The binder covers a patch of a DUF4180 domain-containing protein where two helical stretches and their neighboring loops come together. Leucines, an isoleucine and a phenylalanine give this surface a hydrophobic character, while serines and charged side chains offer partners for hydrogen bonds and salt bridges.

The target sequence: MKIEKVEAAGGNIAIVSSNEILIEDVQSALDLMATVQYEADCDRIIINKSLISERFFDLKTRLAGEILQKFINYRKKLAIVGDFSVYSSQSLKDFIYESNKGNAIFFLPSEEQAIEKLSI

The starting design, a 71-residue minibinder: MREELLRRFQEARASGSSPIEWLILFQLEESDDLDDPLVREVVSIFRSAYEAGATDPEAAAREAIAYLRSQ

Structure prediction before any mutation:
């Protein structure tokens, strides 16, 4: 896993990259948050959708709720970058819409938008 | 099921994250657990509030918790 730090309002934002899936369950999400905190001292993380298990986006697995609750509990912010128009579930679309209106978890089409949203 | 739902709602409410409370609804709507009348009633409470234009799930969460505790 590689971490790129980007300077923004309120400190640095971490952009993570890897050849492997970084988020596939609660433990891997906790490990990611801990690694970014230890190595980069960042509370705001940008990750590409391709580094997240597709089970996250399958709401019947309940994986999204379990993982995102941990980000909230540890006061981390997360921006997931990618093309979300590929999903047909109306419940998932409703969630993405509601999540983007919040202040912690964002689903955005580009790193530039993720940096802007997390800097607010 | 009842105890797990109560725990998830209480945790989400304690963190002050209304998107996470809505996510509980959105996940339940897709779940195989809709065969359970308890789950159907919780979904009905939240979906009704969401469709009525609620911006904060707090009232729906309180109603769902009260329903779950009465079971």
């Amino acid at each position: 896993m590689k971490i790129e730090k980007v300077e923004a309002a309120g400190g640095n934002i971490a952009i993570v990259s890897s050849n492997e899936i970084l988020i596939e369950d609660v433990q891997s999400a906790l490990d990611l948050m801990a690694t970014v905190q230890y190595e980069a001292d960042c509370d705001r993380i940008i990750i590409n959708k391709s580094l997240i298990s597709e089970r996250f986006f399958d709401l019947k697995t309940r994986l999204a709720g379990e993982i995102l609750q941990k980000f909230i509990n540890y006061r981390k912010k997360l921006a997931i970058v990618g093309d979300f128009s590929v999903y047909s579930s109306q419940s998932l679309k409703d969630f993405i819409y509601e999540s983007n209106k919040g202040n912690a978890i964002f689903f955005l089409p580009s790193e530039e938008q993720a940096i802007e949203k997390l800097s607010i | 099921m009842r105890e797990e739902l109560l725990r998830r709602f209480q945790e989400a409410r304690a963190s002050g994250s209304s998107p996470i409370e809505w996510l509980i609804l959105f996940q339940l709507e897709e779940s195989d657990d809709l065969d359970d009348p308890l789950v159907r009633e919780v979904v009905s409470i939240f979906r009704s509030a969401y469709e009525a234009g609620a911006t904060d799930p707090e009232a729906a969460a309180r109603e769902a918790i009260a329903y779950l505790r009465s079971q």

Every structure and every effect on binding here is a computer prediction, not a measurement. The binder's second helix supplies most of the interface, with help from its first and third. Each mutant is made from and compared with the best design so far, called the parent sequence. Residues belong to the binder unless marked as the target's.

What does Q27->L do in the second helix? It is predicted to impair binding severely. Q27 rests against target L59 and R62 and hydrogen-bonds to the backbone of target G65, whereas the mutant cannot be placed reliably on the target. Leucine has no polar tip, so it may be a poor match for this stretch of backbone.

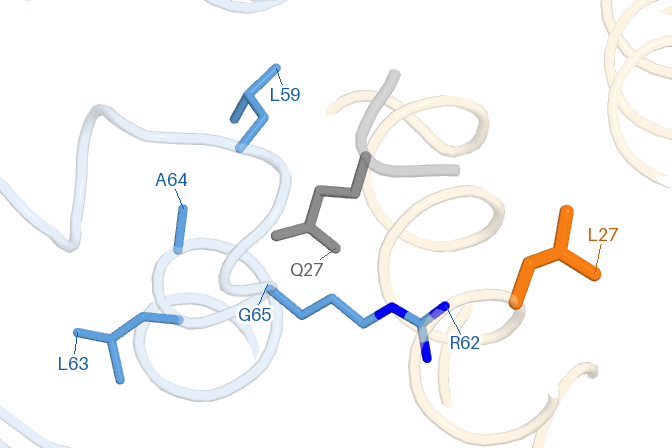
Q27->L overlaid on the parent's pose near target L59, R62 and G65, with the old side chain gray, the new one orange and target residues blue. Each close-up shows one of several predicted models, with close polar atoms joined by dashes; only those that persist from model to model count as bonds in the text.

How does F26->S, one position earlier, fare? The mutant ranks worse. The phenylalanine ring spans target S91, D94, F95 and E98, but serine reaches only target S91. It adds a hydrogen bond to that residue's backbone, which apparently does not repay the loss of a broad packing surface.

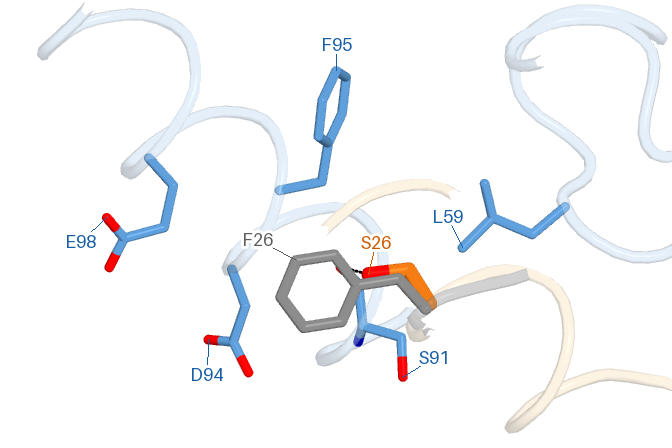
F26->S beside target S91, D94, F95 and E98.

What about F26->Y + Q27->D + R47->Y, across the second and third helices? Together they are predicted to impair binding. Y26 keeps the ring's contacts except target E98, and D27 holds on to target R62 alone. Y47 gives up a salt bridge to target D94 and finds no lasting partner. Any of these losses could contribute.

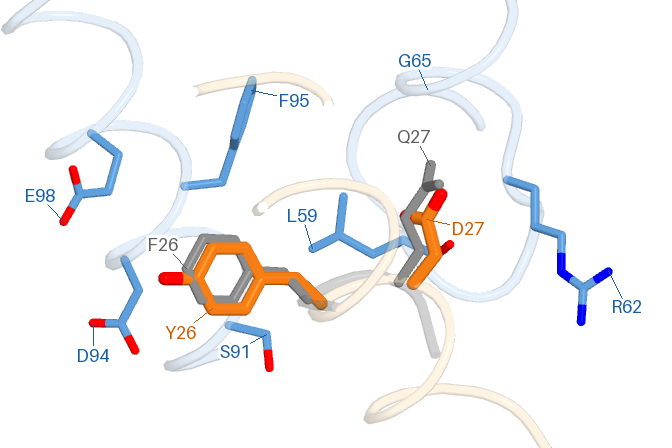
F26->Y + Q27->D among target L59, R62, G65, D94, F95 and E98.

What happens with E30->N, at the end of the second helix? This mutant ranks far worse. E30 lies against target L59, K60 and S91 and hydrogen-bonds to target S89; with asparagine, no dependable binding arrangement emerges. The replacement removes both length and negative charge, and either may matter.

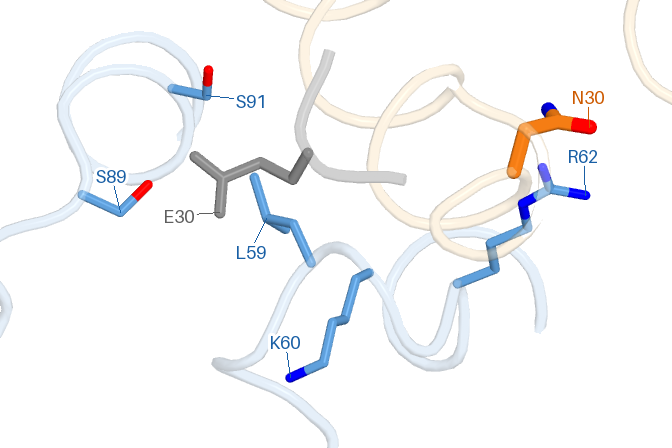
E30->N overlaid on the parent's pose near target L59, K60, S89 and S91.

How does a larger hydrophobic residue, L28->F, suit the second helix? It ranks worse. Leucine only grazes target R62, and phenylalanine settles against it. Meanwhile, E11 and S15 in the first helix lose their hydrogen bonds to target N73 and Q69, respectively. The extra bulk may shift the binder, gaining one contact at the expense of others.

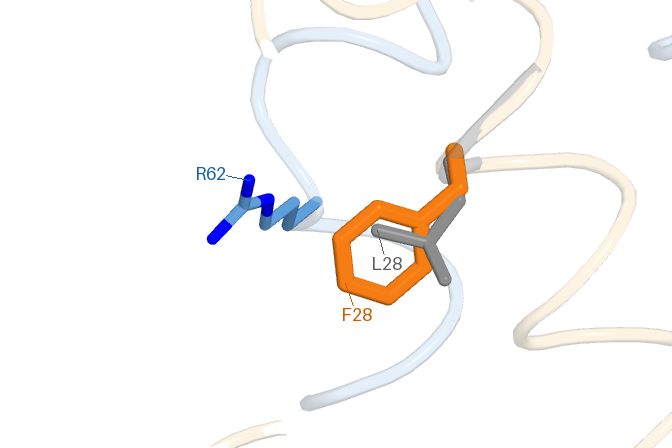
L28->F next to target R62.

And R47->L, on its own in the third helix? The prediction is sharply impaired binding. The charge that paired with target D94 is gone, and the binder's placement becomes uncertain. The earlier mutant with tyrosine here lost that salt bridge too and suffered less, so the bridge is probably only part of the explanation.

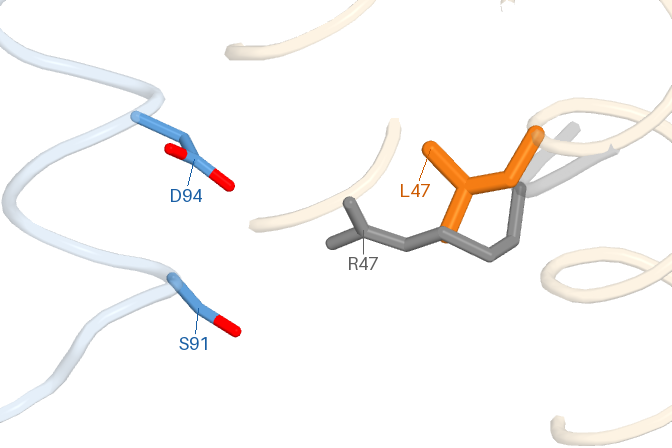
R47->L overlaid on the parent's pose near target S91 and D94.

What comes of S18->R, at the start of the second helix? It is predicted to improve binding, and the mutant becomes the parent sequence. Neither serine nor arginine makes a lasting contact with the target. Elsewhere, I20 loses touch with target I72, and R8 sits near the similarly charged target R62. These contacts do not explain the gain.

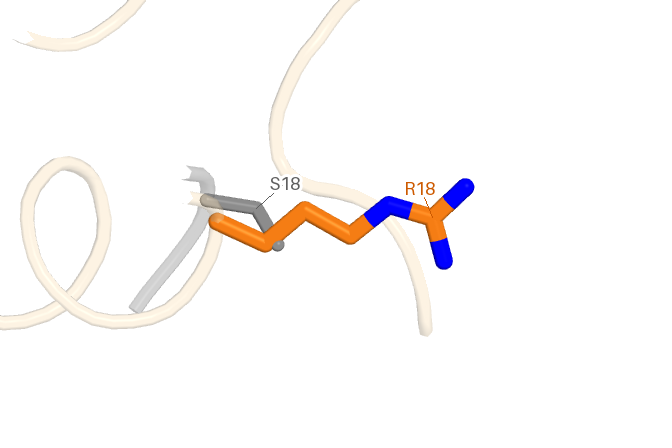
S18->R, with no target residue close enough to draw.

How does P19->E + Y50->R, in the second and third helices, compare? It ranks better, and both replacements are carried forward. P19 lay against target E98 and S99, while E19 only brushes target F95 and G102. Y50 touched target D94 and hydrogen-bonded to target E98; R50 instead takes over the salt bridge to target D94 from R47. I20 also gains contact with target Q69 and I72. Arginine plausibly suits this acidic edge, but neither replacement can be credited alone.

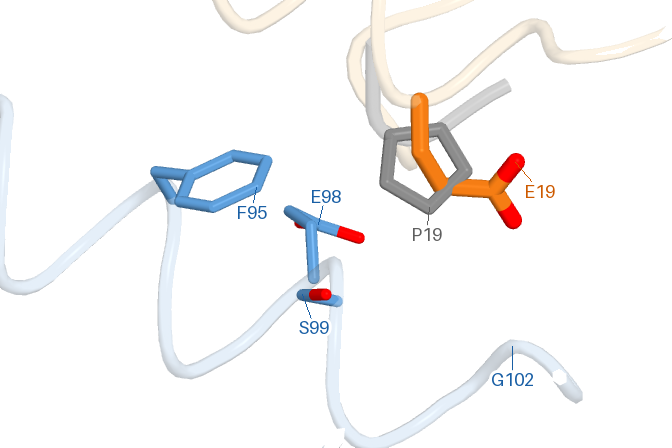
P19->E near target F95, E98, S99 and G102.

What if the loop after the second helix gets a longer acid, D33->E? The mutant ranks worse. Both acids form a salt bridge with target R62, but nearby S31 loses its hydrogen bond to that arginine. Since E19 and W22 gain hydrogen bonds elsewhere, the contacts offer no clear reason for the drop.

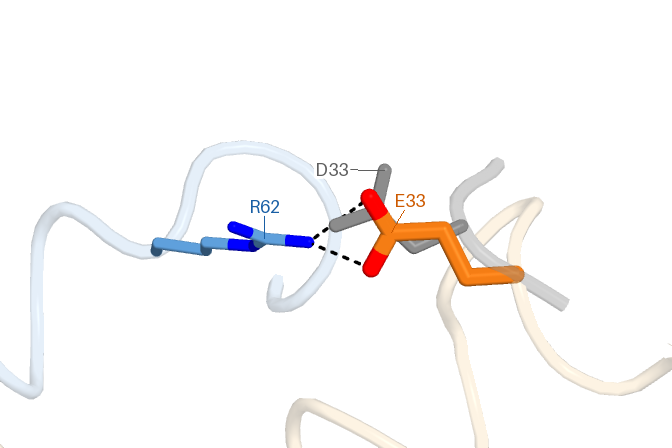
D33->E beside target R62.

What about shortening two acids in the second helix, E19->D + E29->D? The pair is predicted to impair binding greatly. D19 still only skims the surface around target F95 and G102, and D29 keeps the hydrogen bond to target S91, so the contacts say little. One possibility is that aspartate, which favors helices less than glutamate does, unsettles the main binding helix.

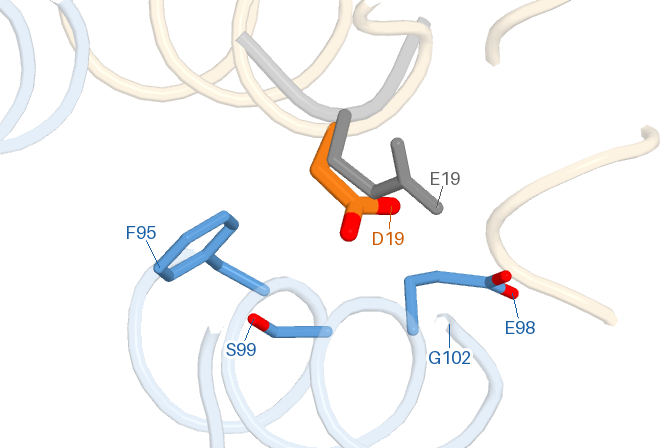
E19->D near target F95, E98, S99 and G102.

Where does L23->A + L25->F + D33->E, in the second helix and the following loop, land? It ranks better and becomes the parent sequence. A23 keeps leucine's contact with target F95 but lets go of target A64 and G65. Position 25 stays off the interface, and position 33 still pairs with target R62. E19 now nestles against target L68, I72 and G102, although R50 loses its bridge to target D94.

A smaller side chain at 23 may let the helix settle differently, but its effect cannot be separated from the others. D33->E ranked worse alone, so a better combination need not mean that every part helps.

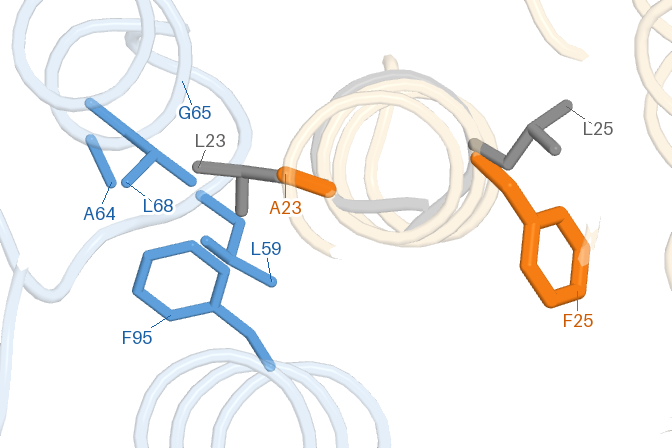
L23->A + L25->F with target A64, G65, L68 and F95.

What follows from F26->N + E30->L + E33->S, along the same helix and loop? Predicted binding is badly impaired, and no trustworthy complex emerges. The mutant removes the ring that lay on target F95, the carboxylate that hydrogen-bonded to target S89 and S91, and the charge that paired with target R62. Their shares of the loss are unknown.

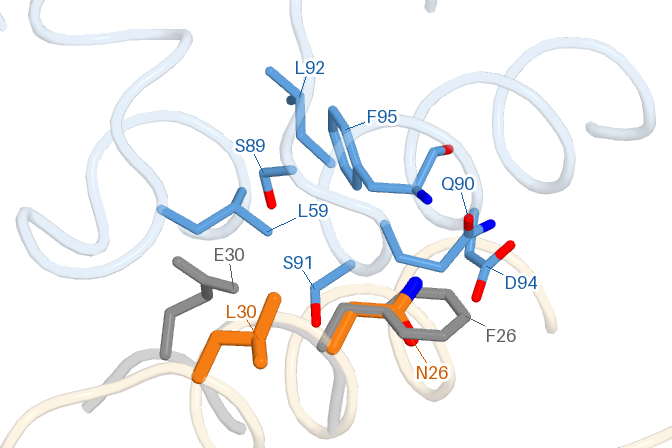
F26->N + E30->L overlaid on the parent's pose near target L59, S89, S91 and F95.

How does E29->F + S31->Q do, where the helix runs into the loop? It ranks much worse. Phenylalanine cannot make glutamate's hydrogen bond to target S91 and hardly reaches that residue. Q31, like the serine before it, only grazes target K60. The missing bond may contribute, though the earlier D29 mutant kept it and also fell steeply.

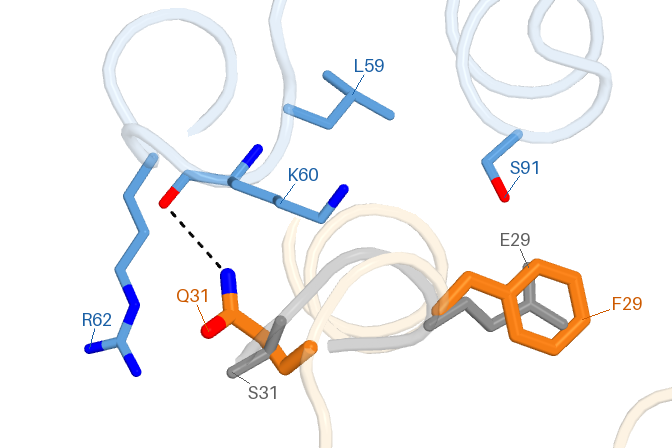
E29->F + S31->Q near target K60, R62 and S91.

What is the effect of I20->N + E30->K, at opposite ends of the second helix? This pair is predicted to impair binding strongly, leaving the binder's position unresolved. I20 sat against target G65, L68, Q69 and I72, a largely hydrophobic spot that probably suits asparagine poorly. Lysine reverses the charge at 30 and cannot accept hydrogen bonds from target S89 and S91. Either replacement could be responsible.

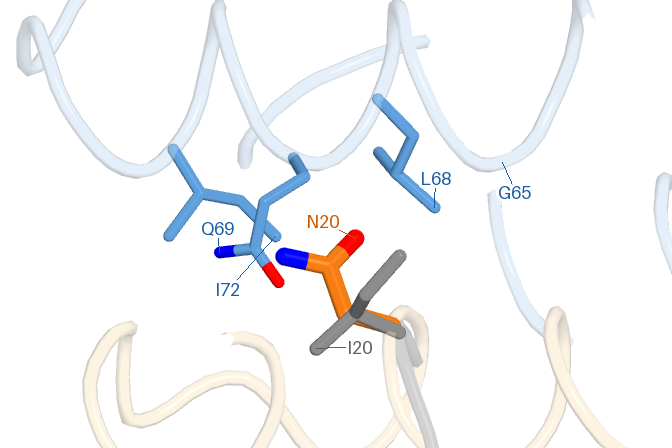
I20->N overlaid on the parent's pose near target G65, L68, Q69 and I72.

And I20->V + E33->N, in the helix and loop? The mutant ranks about the same, so the parent sequence stays. Valine retains target L68 and Q69 but not target G65 or I72, and N33 drops the salt bridge to target R62. Q27 also loses its hydrogen bond to target G65. Neither polar link appears essential here, and a smaller hydrophobic residue at 20 seems adequate.

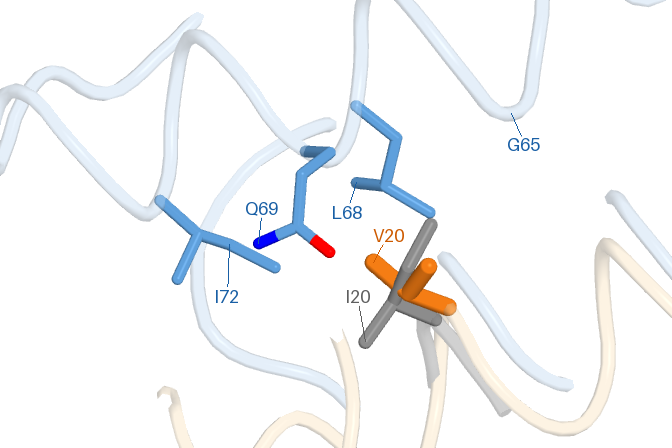
I20->V beside target G65, L68, Q69 and I72.

What does E30->D, which shortens the side chain but keeps its charge, do? It ranks worse. Aspartate preserves the contact with target L59 and the hydrogen bonds to target S89 and S91, so no lost partner accounts for the result. Less favorable bond geometry or a less stable helix end might.

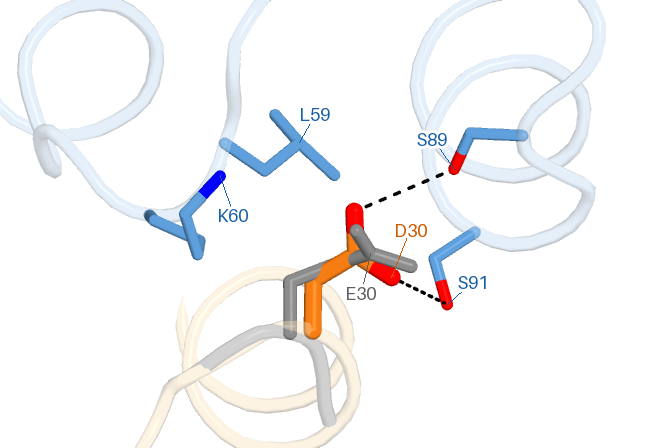
E30->D beside target L59, K60, S89 and S91.

How does R8->S + E19->Q + F26->K, in the first two helices, turn out? It ranks far worse, with no convincing placement on the target. S8 removes a positive charge near target R62, and Q19 neutralizes a residue that hydrogen-bonded to the backbone of target N103. K26 puts a flexible, charged chain where a ring met target F95. Losing the ring is a plausible cause, given F26->S, but it is not isolated here.

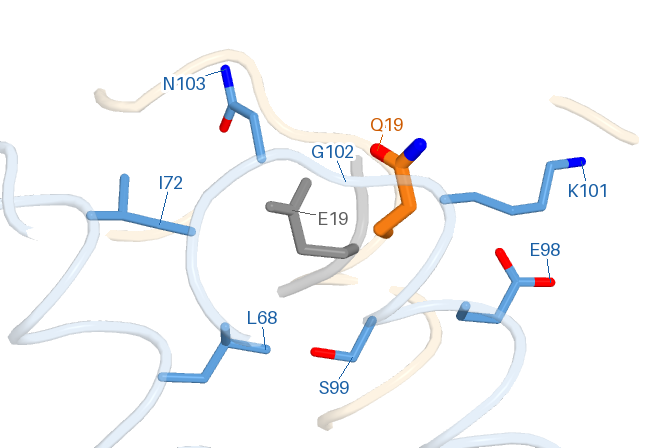
E19->Q overlaid on the parent's pose near target L68, I72, G102 and N103.

What does S48->R bring to the third helix? Predicted binding is essentially unchanged, and the parent sequence is kept. Neither side chain engages the target in a lasting way, which fits the neutral result.

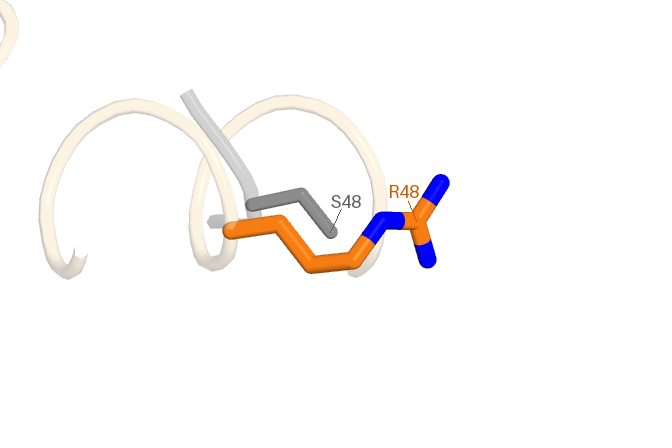
S48->R, with no target residue near enough to show.

The best design overall carries S18->R + P19->E + L23->A + L25->F + D33->E + Y50->R. It ranks far better than the starting design, and its interface is predicted with confidence.

Its sequence: MREELLRRFQEARASGSREIEWAIFFQLEESDELDDPLVREVVSIFRSAREAGATDPEAAAREAIAYLRSQ

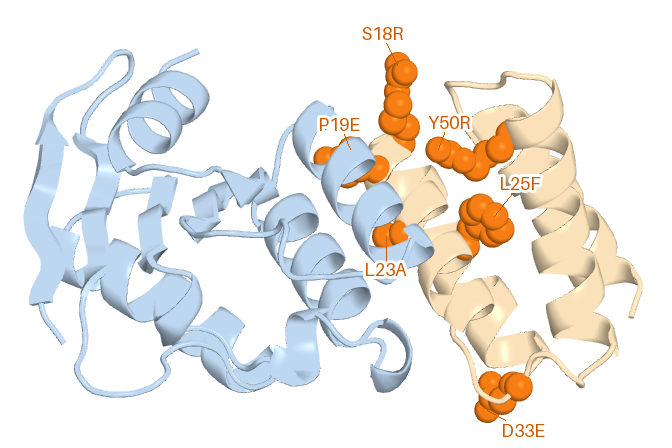
The final complex, with the target pale blue, the binder pale orange and side chains that differ from the start as orange spheres.

Against this target, the predictions favor a main helix that combines hydrophobic packing with well-placed polar groups. They prefer a branched hydrophobic residue at 20 against target L68, phenylalanine at 26 across target S91, D94, F95 and E98, and glutamine at 27 beside target L59, R62 and G65. Glutamate at 30, facing target S89 and S91, outranks even aspartate.

With evidence only from combined replacements, they also favor glutamates at 19 and 29, alanine at 23 with phenylalanine at 25, and arginine at 50, which ends up paired with target E98. Arginine at 18 helps predicted binding without a steady contact, while the salt bridge from 33 appears optional. The changes to avoid are removing the ring at 26, putting leucine at 27 or 47, enlarging 28 to phenylalanine, and shortening or neutralizing the glutamates that face the target's serines.